# Antibody substitutions against a Streptomyces DUF6011 domain-containing protein

Target sequence: MSTVPFGRYTDAQFGVPRAMVDLVENGYYAVREAEHSDWVFLRVSRPDSGQHKDHIKIQSQHGERLKLVCLVLPPESSVGYSVINGQVKDLIITLVVNPKMAAVQYGREVGQCCRCGKPLTDNRSRHYGIGPECEKYWPDIIELVDEDEELAKLREDDEEEHEPYF

Starting antibody Fv, numbered sequentially along each chain: VH: EVKLEESGGGLVQAGGSMKLSCVASGFKSNSRPMNWVRQSPEKGLEWVAEIKSKAKNYATHYAESVKGRFSISRDDSRSTVYLQMNNLRAEDTGIYYCTREDLITNHLRYYWGQGTSVTVSS VL: DIVLTQSPASLAVSPGQRATISCRPSESDPVKAFLSLNWFQQKPGQPPKLLIYAAVLRASGVPARFTGSGSGTDFSLNIHPMEEDDIAMYFCQQKHDSTITFGGGTKLEIK

In silico complex, binder last:
Amino acid sequence: MSTVPFGRYTDAQFGVPRAMVDLVENGYYAVREAEHSDWVFLRVSRPDSGQHKDHIKIQSQHGERLKLVCLVLPPESSVGYSVINGQVKDLIITLVVNPKMAAVQYGREVGQCCRCGKPLTDNRSRHYGIGPECEKYWPDIIELVDEDEELAKLREDDEEEHEPYF
Amino acid sequence: EVKLEESGGGLVQAGGSMKLSCVASGFKSNSRPMNWVRQSPEKGLEWVAEIKSKAKNYATHYAESVKGRFSISRDDSRSTVYLQMNNLRAEDTGIYYCTREDLITNHLRYYWGQGTSVTVSS
Amino acid sequence: DIVLTQSPASLAVSPGQRATISCRPSESDPVKAFLSLNWFQQKPGQPPKLLIYAAVLRASGVPARFTGSGSGTDFSLNIHPMEEDDIAMYFCQQKHDSTITFGGGTKLEIK
Repeated sequence: MSTVPFGRYTDAQFGVPRAMVDLVENGYYAVREAEHSDWVFLRVSRPDSGQHKDHIKIQSQHGERLKLVCLVLPPESSVGYSVINGQVKDLIITLVVNPKMAAVQYGREVGQCCRCGKPLTDNRSRHYGIGPECEKYWPDIIELVDEDEELAKLREDDEEEHEPYF
Repeated sequence: EVKLEESGGGLVQAGGSMKLSCVASGFKSNSRPMNWVRQSPEKGLEWVAEIKSKAKNYATHYAESVKGRFSISRDDSRSTVYLQMNNLRAEDTGIYYCTREDLITNHLRYYWGQGTSVTVSS
Repeated sequence: DIVLTQSPASLAVSPGQRATISCRPSESDPVKAFLSLNWFQQKPGQPPKLLIYAAVLRASGVPARFTGSGSGTDFSLNIHPMEEDDIAMYFCQQKHDSTITFGGGTKLEIK
């Protein structure tokens, strides 16, 4: 069972060390529970003010709307996670296993920059999932996609691979 | 459907040589590292060798117990991985599996072949 | 070198009860240990099959009664409730840079 109830959990109770989530940069990510399940789109952010200062916010994205799913508390807290909206544990683990590929997948599925969320307007940016201004901050994405033979092949067939599912 | 199929095992005298093959069929690409893992009653599962993809210049790595004696290689045009085993010892006896990990986006697929048996007689 | 200490070597569990198998890598970084820790099931005459990866994620098609957990560098596989179909050898595995290490294995039987 991959879900946990609403509530507050230590790292041990949640089953994922917070340090793993802390390695995920602010940005947008596509994850899913199973290979053929629908995508869940997540935003990871770290507010520098307000009620969630010094937390890691994980929100689900539904079009232009964001719904808070989970808060990751600062390392000094004995509570590690505040779960607000269901189905979160396996999604967080899936995210931390390969966050940059989840970012690429977000950009390819949504057509918006995985770092800043702005629309991607050219074929190169859509292929990498990141806009030209943002890619200099995440050069790893370019190398990752170029070195992955499967993703490099998809570049050649990109429009066919994005055709709607029926 | 994807599968890994090993071949080339059998009975061999100590000091002899043998070449194993692993044909990978049904995969979308050859972009993943490939590994050999062996199994014996005495030692359980033991990793033997890895070969990286073309993007990593086909870099190879070996378990200390086989360095200098075994050589892993791959032919992507045939989707085949090889293990050349030289100067074989009794300790090399076991079932040899070919393995592949596909970490696509957020999911791990881990493939094993059925294995090919190698028996090194003294 | 990384060593995976797996225990017990053998375990008999009554149907419906809980089986717990431990794996302790010598890797000191808890995050690296967590991300690279896999569990495999091997039934007689078959190759191993992935059950759990990244210490806690179930592979496709694996029943919910299989759960992985980890704290620091101590990891466990739990099977609850135990079923006859779960009779097998179980192995943990860890990948480090360019090497792979397996635990010694646990034979799980019905009591």

All structures and binding outcomes here are computed predictions, not measurements.

## Trial 1

Q: What does heavy-chain S29G, in CDR-H1, do to the starting design?

A: It is predicted to be harmless but no help. S29 only grazes target E149. G29 makes a backbone hydrogen bond to it, and heavy-chain N30 and S31 also gain hydrogen bonds there, without a net benefit. The starting design remains the baseline.

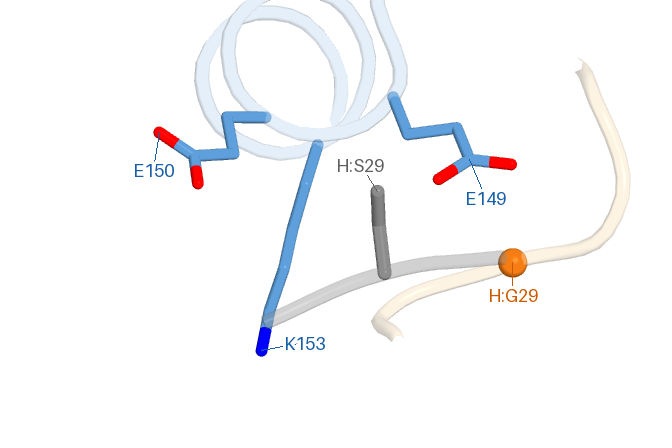
Heavy-chain S29G near target E149, E150 and K153, with the old side chain gray, the new one orange and target residues blue. The close-ups each come from a single predicted structure, whose polar contacts are dashed; the text counts only contacts that most of the models share.

## Trial 2

Q: How does heavy-chain H107D, in CDR-H3, fare?

A: Predicted affinity is lower, so the baseline stays. H107 rests against E35 in a target loop, whereas the variant cannot be placed reliably. Aspartate removes the ring and brings negative charge toward a glutamate, and either could contribute.

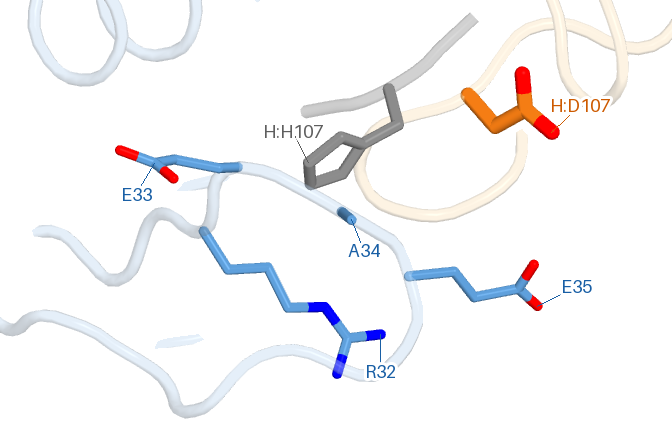
Heavy-chain H107D beside target R32, E33, A34 and E35.

## Trial 3

Q: What happens when heavy-chain R109P, in CDR-H3, is paired with light-chain R58G, in CDR-L2?

A: The variant is expected to be a much weaker binder and is dropped. Heavy-chain R109 forms a salt bridge with target E35, while light-chain R58 just brushes target M1. The variant's placement is uncertain. Proline cannot form that bridge and restricts the backbone, but the two substitutions' effects cannot be separated.

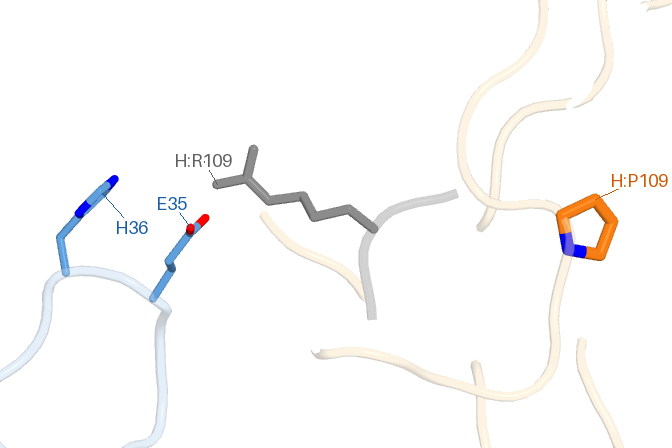
Heavy-chain R109P near target E35 and H36, with the variant laid onto the earlier pose.

## Trial 4

Q: What is the effect of light-chain L35N, in CDR-L1?

A: It is predicted to be harmful and is not kept. Leucine lies against target M20, V96 and V97, all nonpolar helix residues, while asparagine retains only M20. A polar amide probably suits this greasy patch poorly.

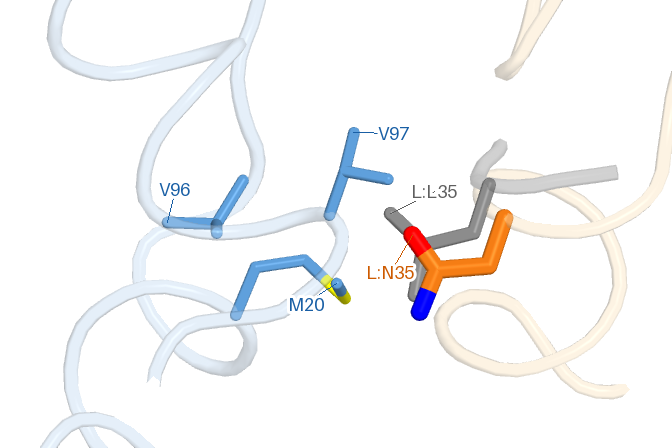
Light-chain L35N with target M20, V96 and V97.

## Trial 5

Q: How does heavy-chain K56Y, in CDR-H2, compare with the baseline?

A: It is inferior by the score, and K56 stays. Lysine makes only marginal contact with target E147. Tyrosine hydrogen-bonds to target E143 and E147 and leans on E143, but light-chain L35 loses target V96. That loss, or the removal of positive charge near two glutamates, may outweigh the new bonds.

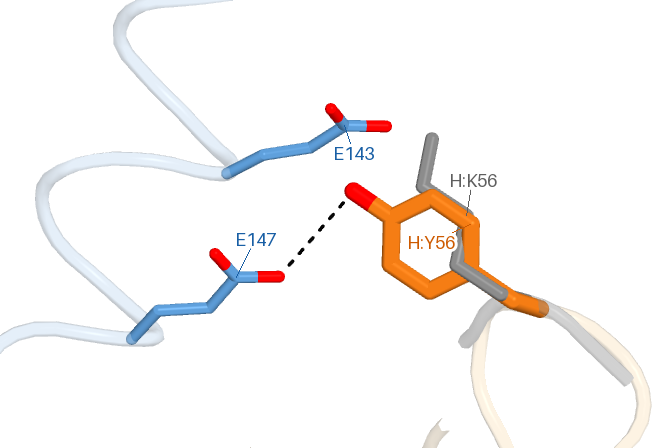
Heavy-chain K56Y near target E143 and E147, with the old binder laid onto the new pose.

## Trial 6

Q: What follows from heavy-chain R109L?

A: A weaker binder is expected, leaving the baseline unchanged. Leucine cannot reproduce arginine's salt bridge with target E35, and the model finds no dependable arrangement for the complex. This single substitution suggests that the charge pair helps hold CDR-H3 in place.

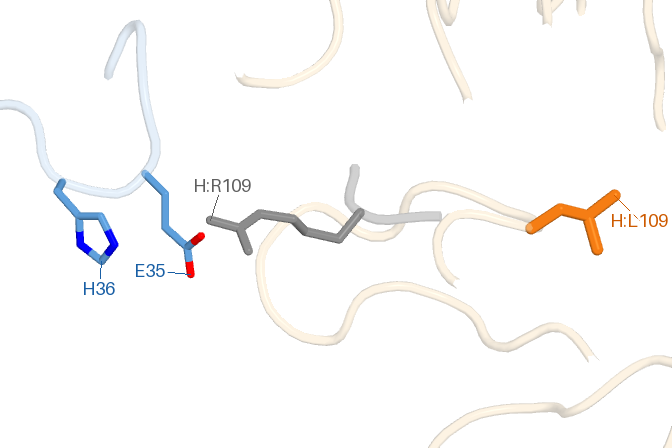
Heavy-chain R109L near target E35 and H36, with the variant laid onto the earlier pose.

## Trial 7

Q: How does the design respond to heavy-chain H107K?

A: Predicted affinity is far lower, so H107 stays. Histidine's contact with target E35 gives way to an uncertain binding position, although lysine might seem a natural partner for glutamate. Since both charges fare poorly here, histidine's shape and hydrogen bonding probably matter more than charge.

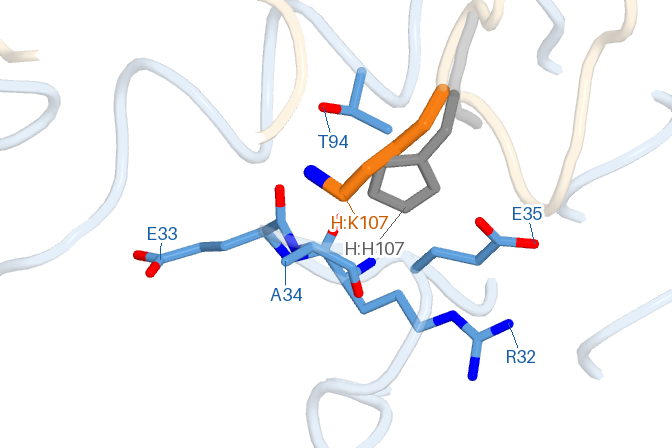
Heavy-chain H107K near target R32 to E35 and T94, with the variant laid onto the earlier pose.

## Trial 8

Q: What comes of combining heavy-chain N30K, in CDR-H1, with light-chain A59H, in CDR-L2?

A: The pair is predicted to be helpful, and both substitutions enter the baseline. Heavy-chain N30 has no consistent target contact, while K30 grazes target E149. Light-chain position 59 has none before or after. Elsewhere, heavy-chain I104, T105 and N106 gain contacts with target E35, R32 and V97, respectively. Lysine may suit its acidic surroundings, but this trial cannot credit either substitution alone.

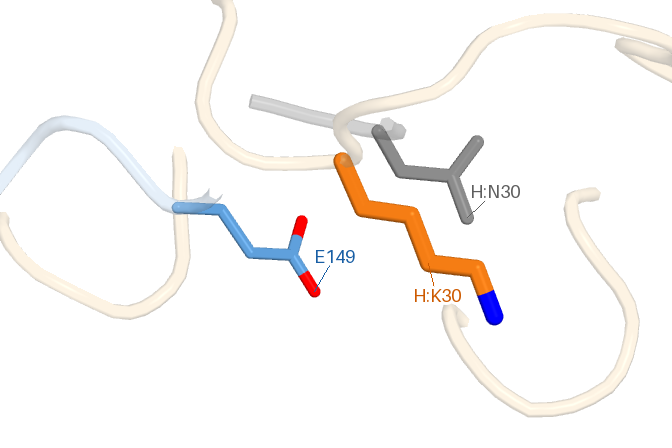
Heavy-chain N30K beside target E149.

## Trial 9

Q: How do heavy-chain S31G, in CDR-H1, and light-chain F34L, in CDR-L1, perform together?

A: They are far inferior by the score, and neither is kept. Heavy-chain position 31 trades its contact with target E149 for a faint one with E147. Light-chain position 34 keeps target M20 but loses P17.

The binder also shifts. Heavy-chain K56 loses the baseline's salt bridge with target E147, while heavy-chain I104 and T105 lose target E35 and R32. Heavy-chain K28 gains contact and a backbone hydrogen bond with target E149 but approaches the like-charged target K153. Either substitution could be responsible.

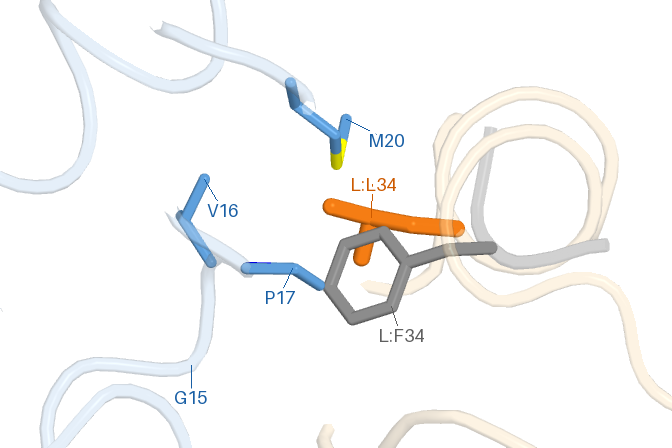
Light-chain F34L with target G15, V16, P17 and M20.

## Trial 10

Q: What does light-chain L57M, in CDR-L2, do?

A: The variant is expected to be a stronger binder and becomes the baseline. Leucine touches target D90 and I93, whereas methionine touches only I93. Its flexible, unbranched side chain may fit this helix more comfortably, though the contacts alone do not explain the gain.

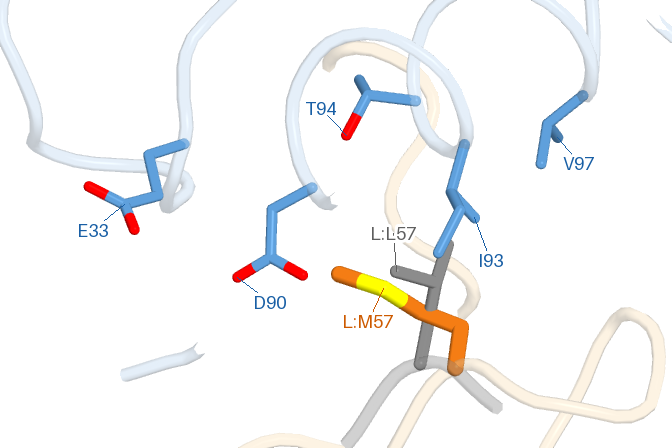
Light-chain L57M near target E33, D90, I93, T94 and V97.

## Trial 11

Q: What is the result of heavy-chain R109Y?

A: It is predicted to be very harmful, and R109 is retained. The salt bridge with target E35 disappears, tyrosine finds no lasting contact, and the antibody adopts a different pose. Like proline and leucine, tyrosine lacks the positive charge that this site appears to need.

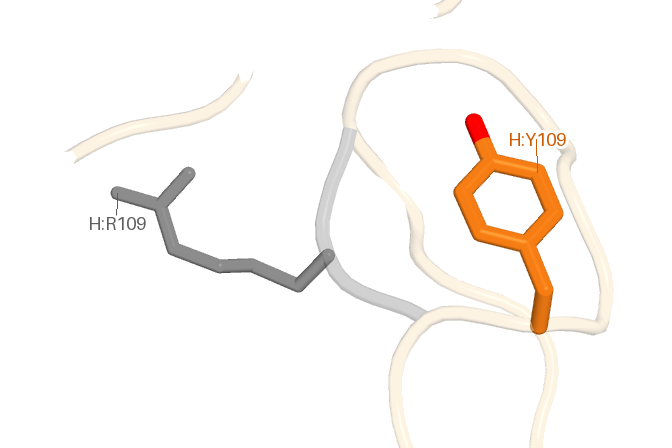
Heavy-chain R109Y, with the old binder laid onto the new pose and no target residue close enough to draw.

## Trial 12

Q: How does heavy-chain H107A compare with the baseline?

A: Predicted affinity is much lower, so the baseline holds. In this baseline, H107 hydrogen-bonds to the backbone of target R32 and E33 and nestles against both and A34. Alanine merely brushes target V97 in a different binding arrangement. Together with aspartate and lysine, it suggests a specific fit between the histidine ring and this loop.

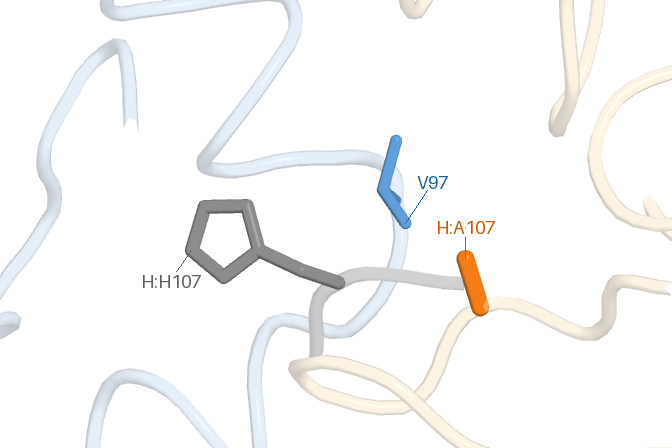
Heavy-chain H107A near target V97, with the old binder laid onto the new pose.

## Trial 13

Q: What happens with light-chain F34V?

A: A far weaker binder is expected, and F34 stays. Phenylalanine spans target P17 and M20, but valine, like leucine in trial 9, reaches only M20. Aromatic rings often stack well against proline, and the smaller aliphatic side chains seem unable to cover both residues.

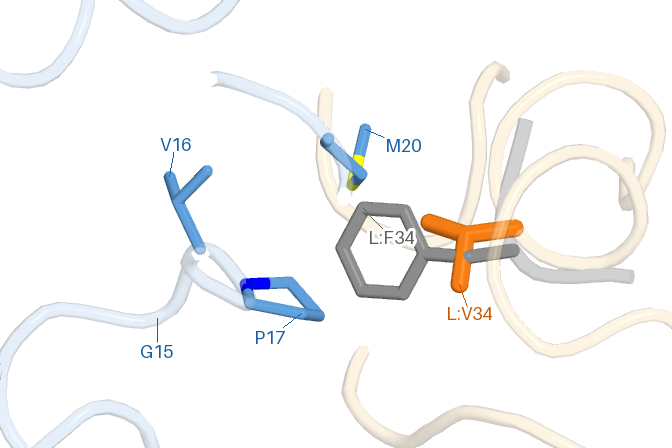
Light-chain F34V with target G15, V16, P17 and M20.

## Trial 14

Q: What effect does heavy-chain S29R have?

A: It is superior by the score and joins the baseline. Serine only skims target E149 and E150, while arginine forms a salt bridge with D148 and lies against E150. Heavy-chain K28 also gains target E150, although light-chain V31 loses target L23. A long, positive side chain plausibly complements this acidic stretch in a way that serine and glycine cannot.

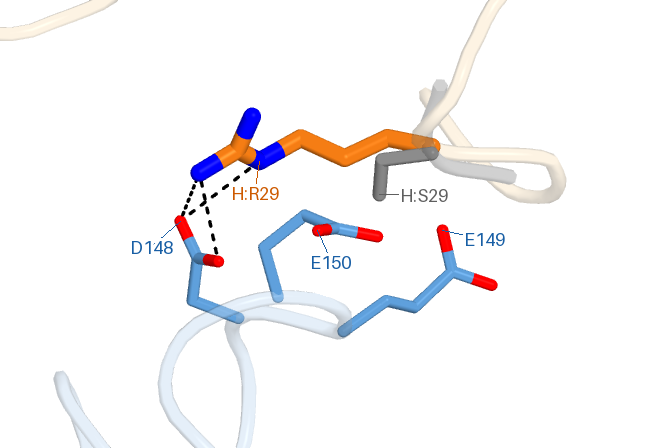
Heavy-chain S29R beside target D148, E149 and E150.

## Trial 15

Q: How does heavy-chain R29H fare?

A: Predicted affinity is lower, so R29 remains. Arginine's salt bridge with target D148 and contact with E150 give way to glancing contacts with D148, E149 and E150. Histidine is shorter and mostly uncharged at neutral pH, which supports the inference that reach and charge matter here.

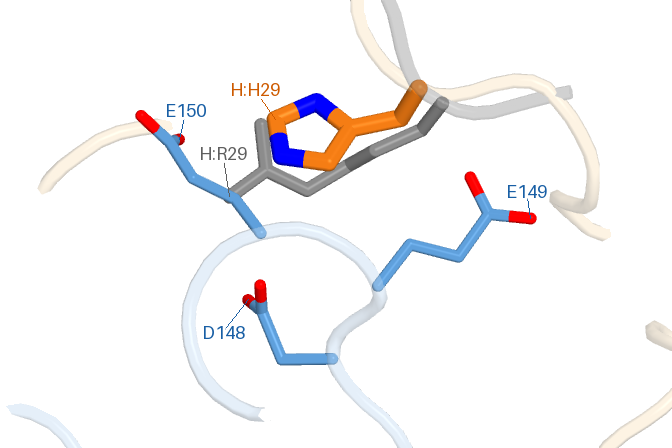
Heavy-chain R29H beside target D148, E149 and E150.

## Trial 16

Q: What do light-chain F34V and light-chain L35Y do together?

A: The combination is predicted to be very harmful and is discarded. V34 has no consistent target contact, losing both P17 and M20. Y35 touches target M20 and V96, as leucine does. F34V alone is already far inferior by the score, so tyrosine offers no rescue, but its own effect remains unclear.

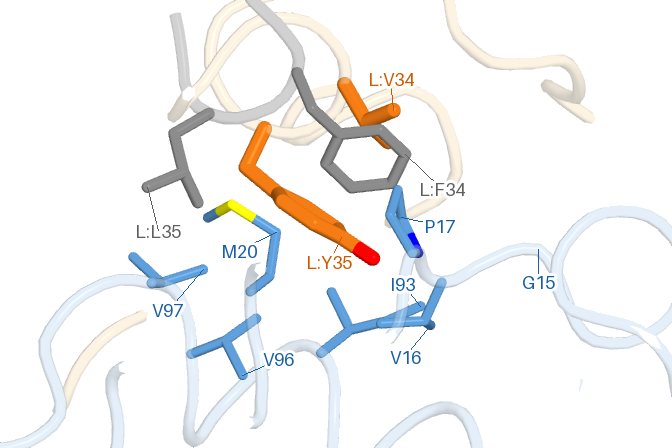
Light-chain F34V and L35Y near target G15, V16, P17, M20, I93, V96 and V97.

## Trial 17

Q: What happens on reverting heavy-chain position 30 with K30N?

A: The variant is expected to be a much weaker binder, so K30 stays. Both residues make a backbone hydrogen bond to target E149. Heavy-chain K28 loses target E150, while light-chain V31 regains target L23. These small changes hardly explain so large an effect, though lost attraction to the acidic stretch may contribute. Because light-chain H59 is unchanged, this trial isolates a benefit of K30 in this baseline.

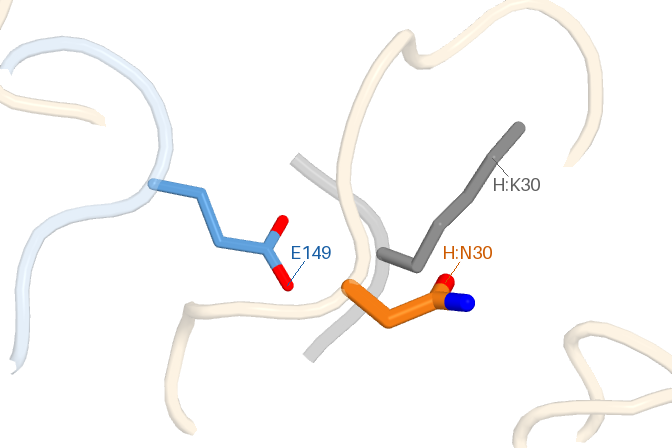
Heavy-chain K30N beside target E149.

## The best design

The best design carries heavy-chain S29R and N30K with light-chain L57M and A59H. Its predicted affinity is far higher than the starting design's, and its interface is modelled with confidence.

Final sequence: VH: EVKLEESGGGLVQAGGSMKLSCVASGFKRKSRPMNWVRQSPEKGLEWVAEIKSKAKNYATHYAESVKGRFSISRDDSRSTVYLQMNNLRAEDTGIYYCTREDLITNHLRYYWGQGTSVTVSS VL: DIVLTQSPASLAVSPGQRATISCRPSESDPVKAFLSLNWFQQKPGQPPKLLIYAAVMRHSGVPARFTGSGSGTDFSLNIHPMEEDDIAMYFCQQKHDSTITFGGGTKLEIK

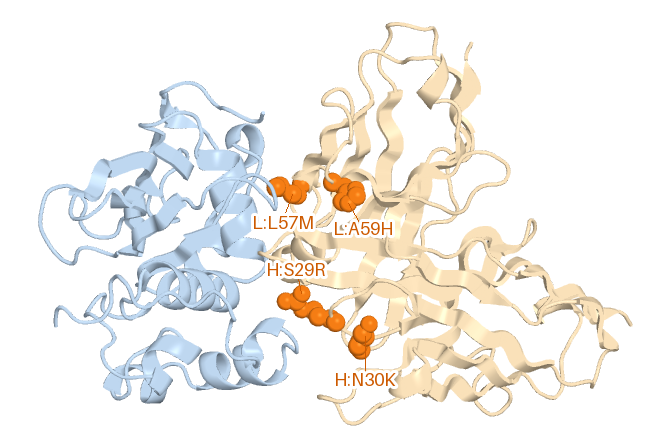
The final complex, with the target pale blue, the binder pale orange and side chains that differ from the start as orange spheres.

## What this target wants from a binder

At the target loop from R32 to E35, the predictions favor heavy-chain H107, whose ring fits against the backbone, and heavy-chain R109, whose charge pairs with E35. Neighboring heavy-chain residues 103 to 106 extend the interface across target W39, T94, V97 and N98.

On the target's nonpolar surface, they favor an aromatic light-chain F34 over P17 and M20, a hydrophobic light-chain L35 against M20 and V96, and light-chain M57 against I93.

Along the acidic stretch from target E143 to E150, they favor long, positive side chains: heavy-chain R29 for D148, heavy-chain K30 near E149, and heavy-chain K56 for E143 and E147. The separate value of light-chain H59 is unknown.

The predictions argue against replacing heavy-chain H107, removing these positive charges, shrinking light-chain F34 or placing a polar amide at light-chain position 35. They also caution against judging by added hydrogen bonds alone, since those gained with heavy-chain S29G and K56Y bring no predicted improvement.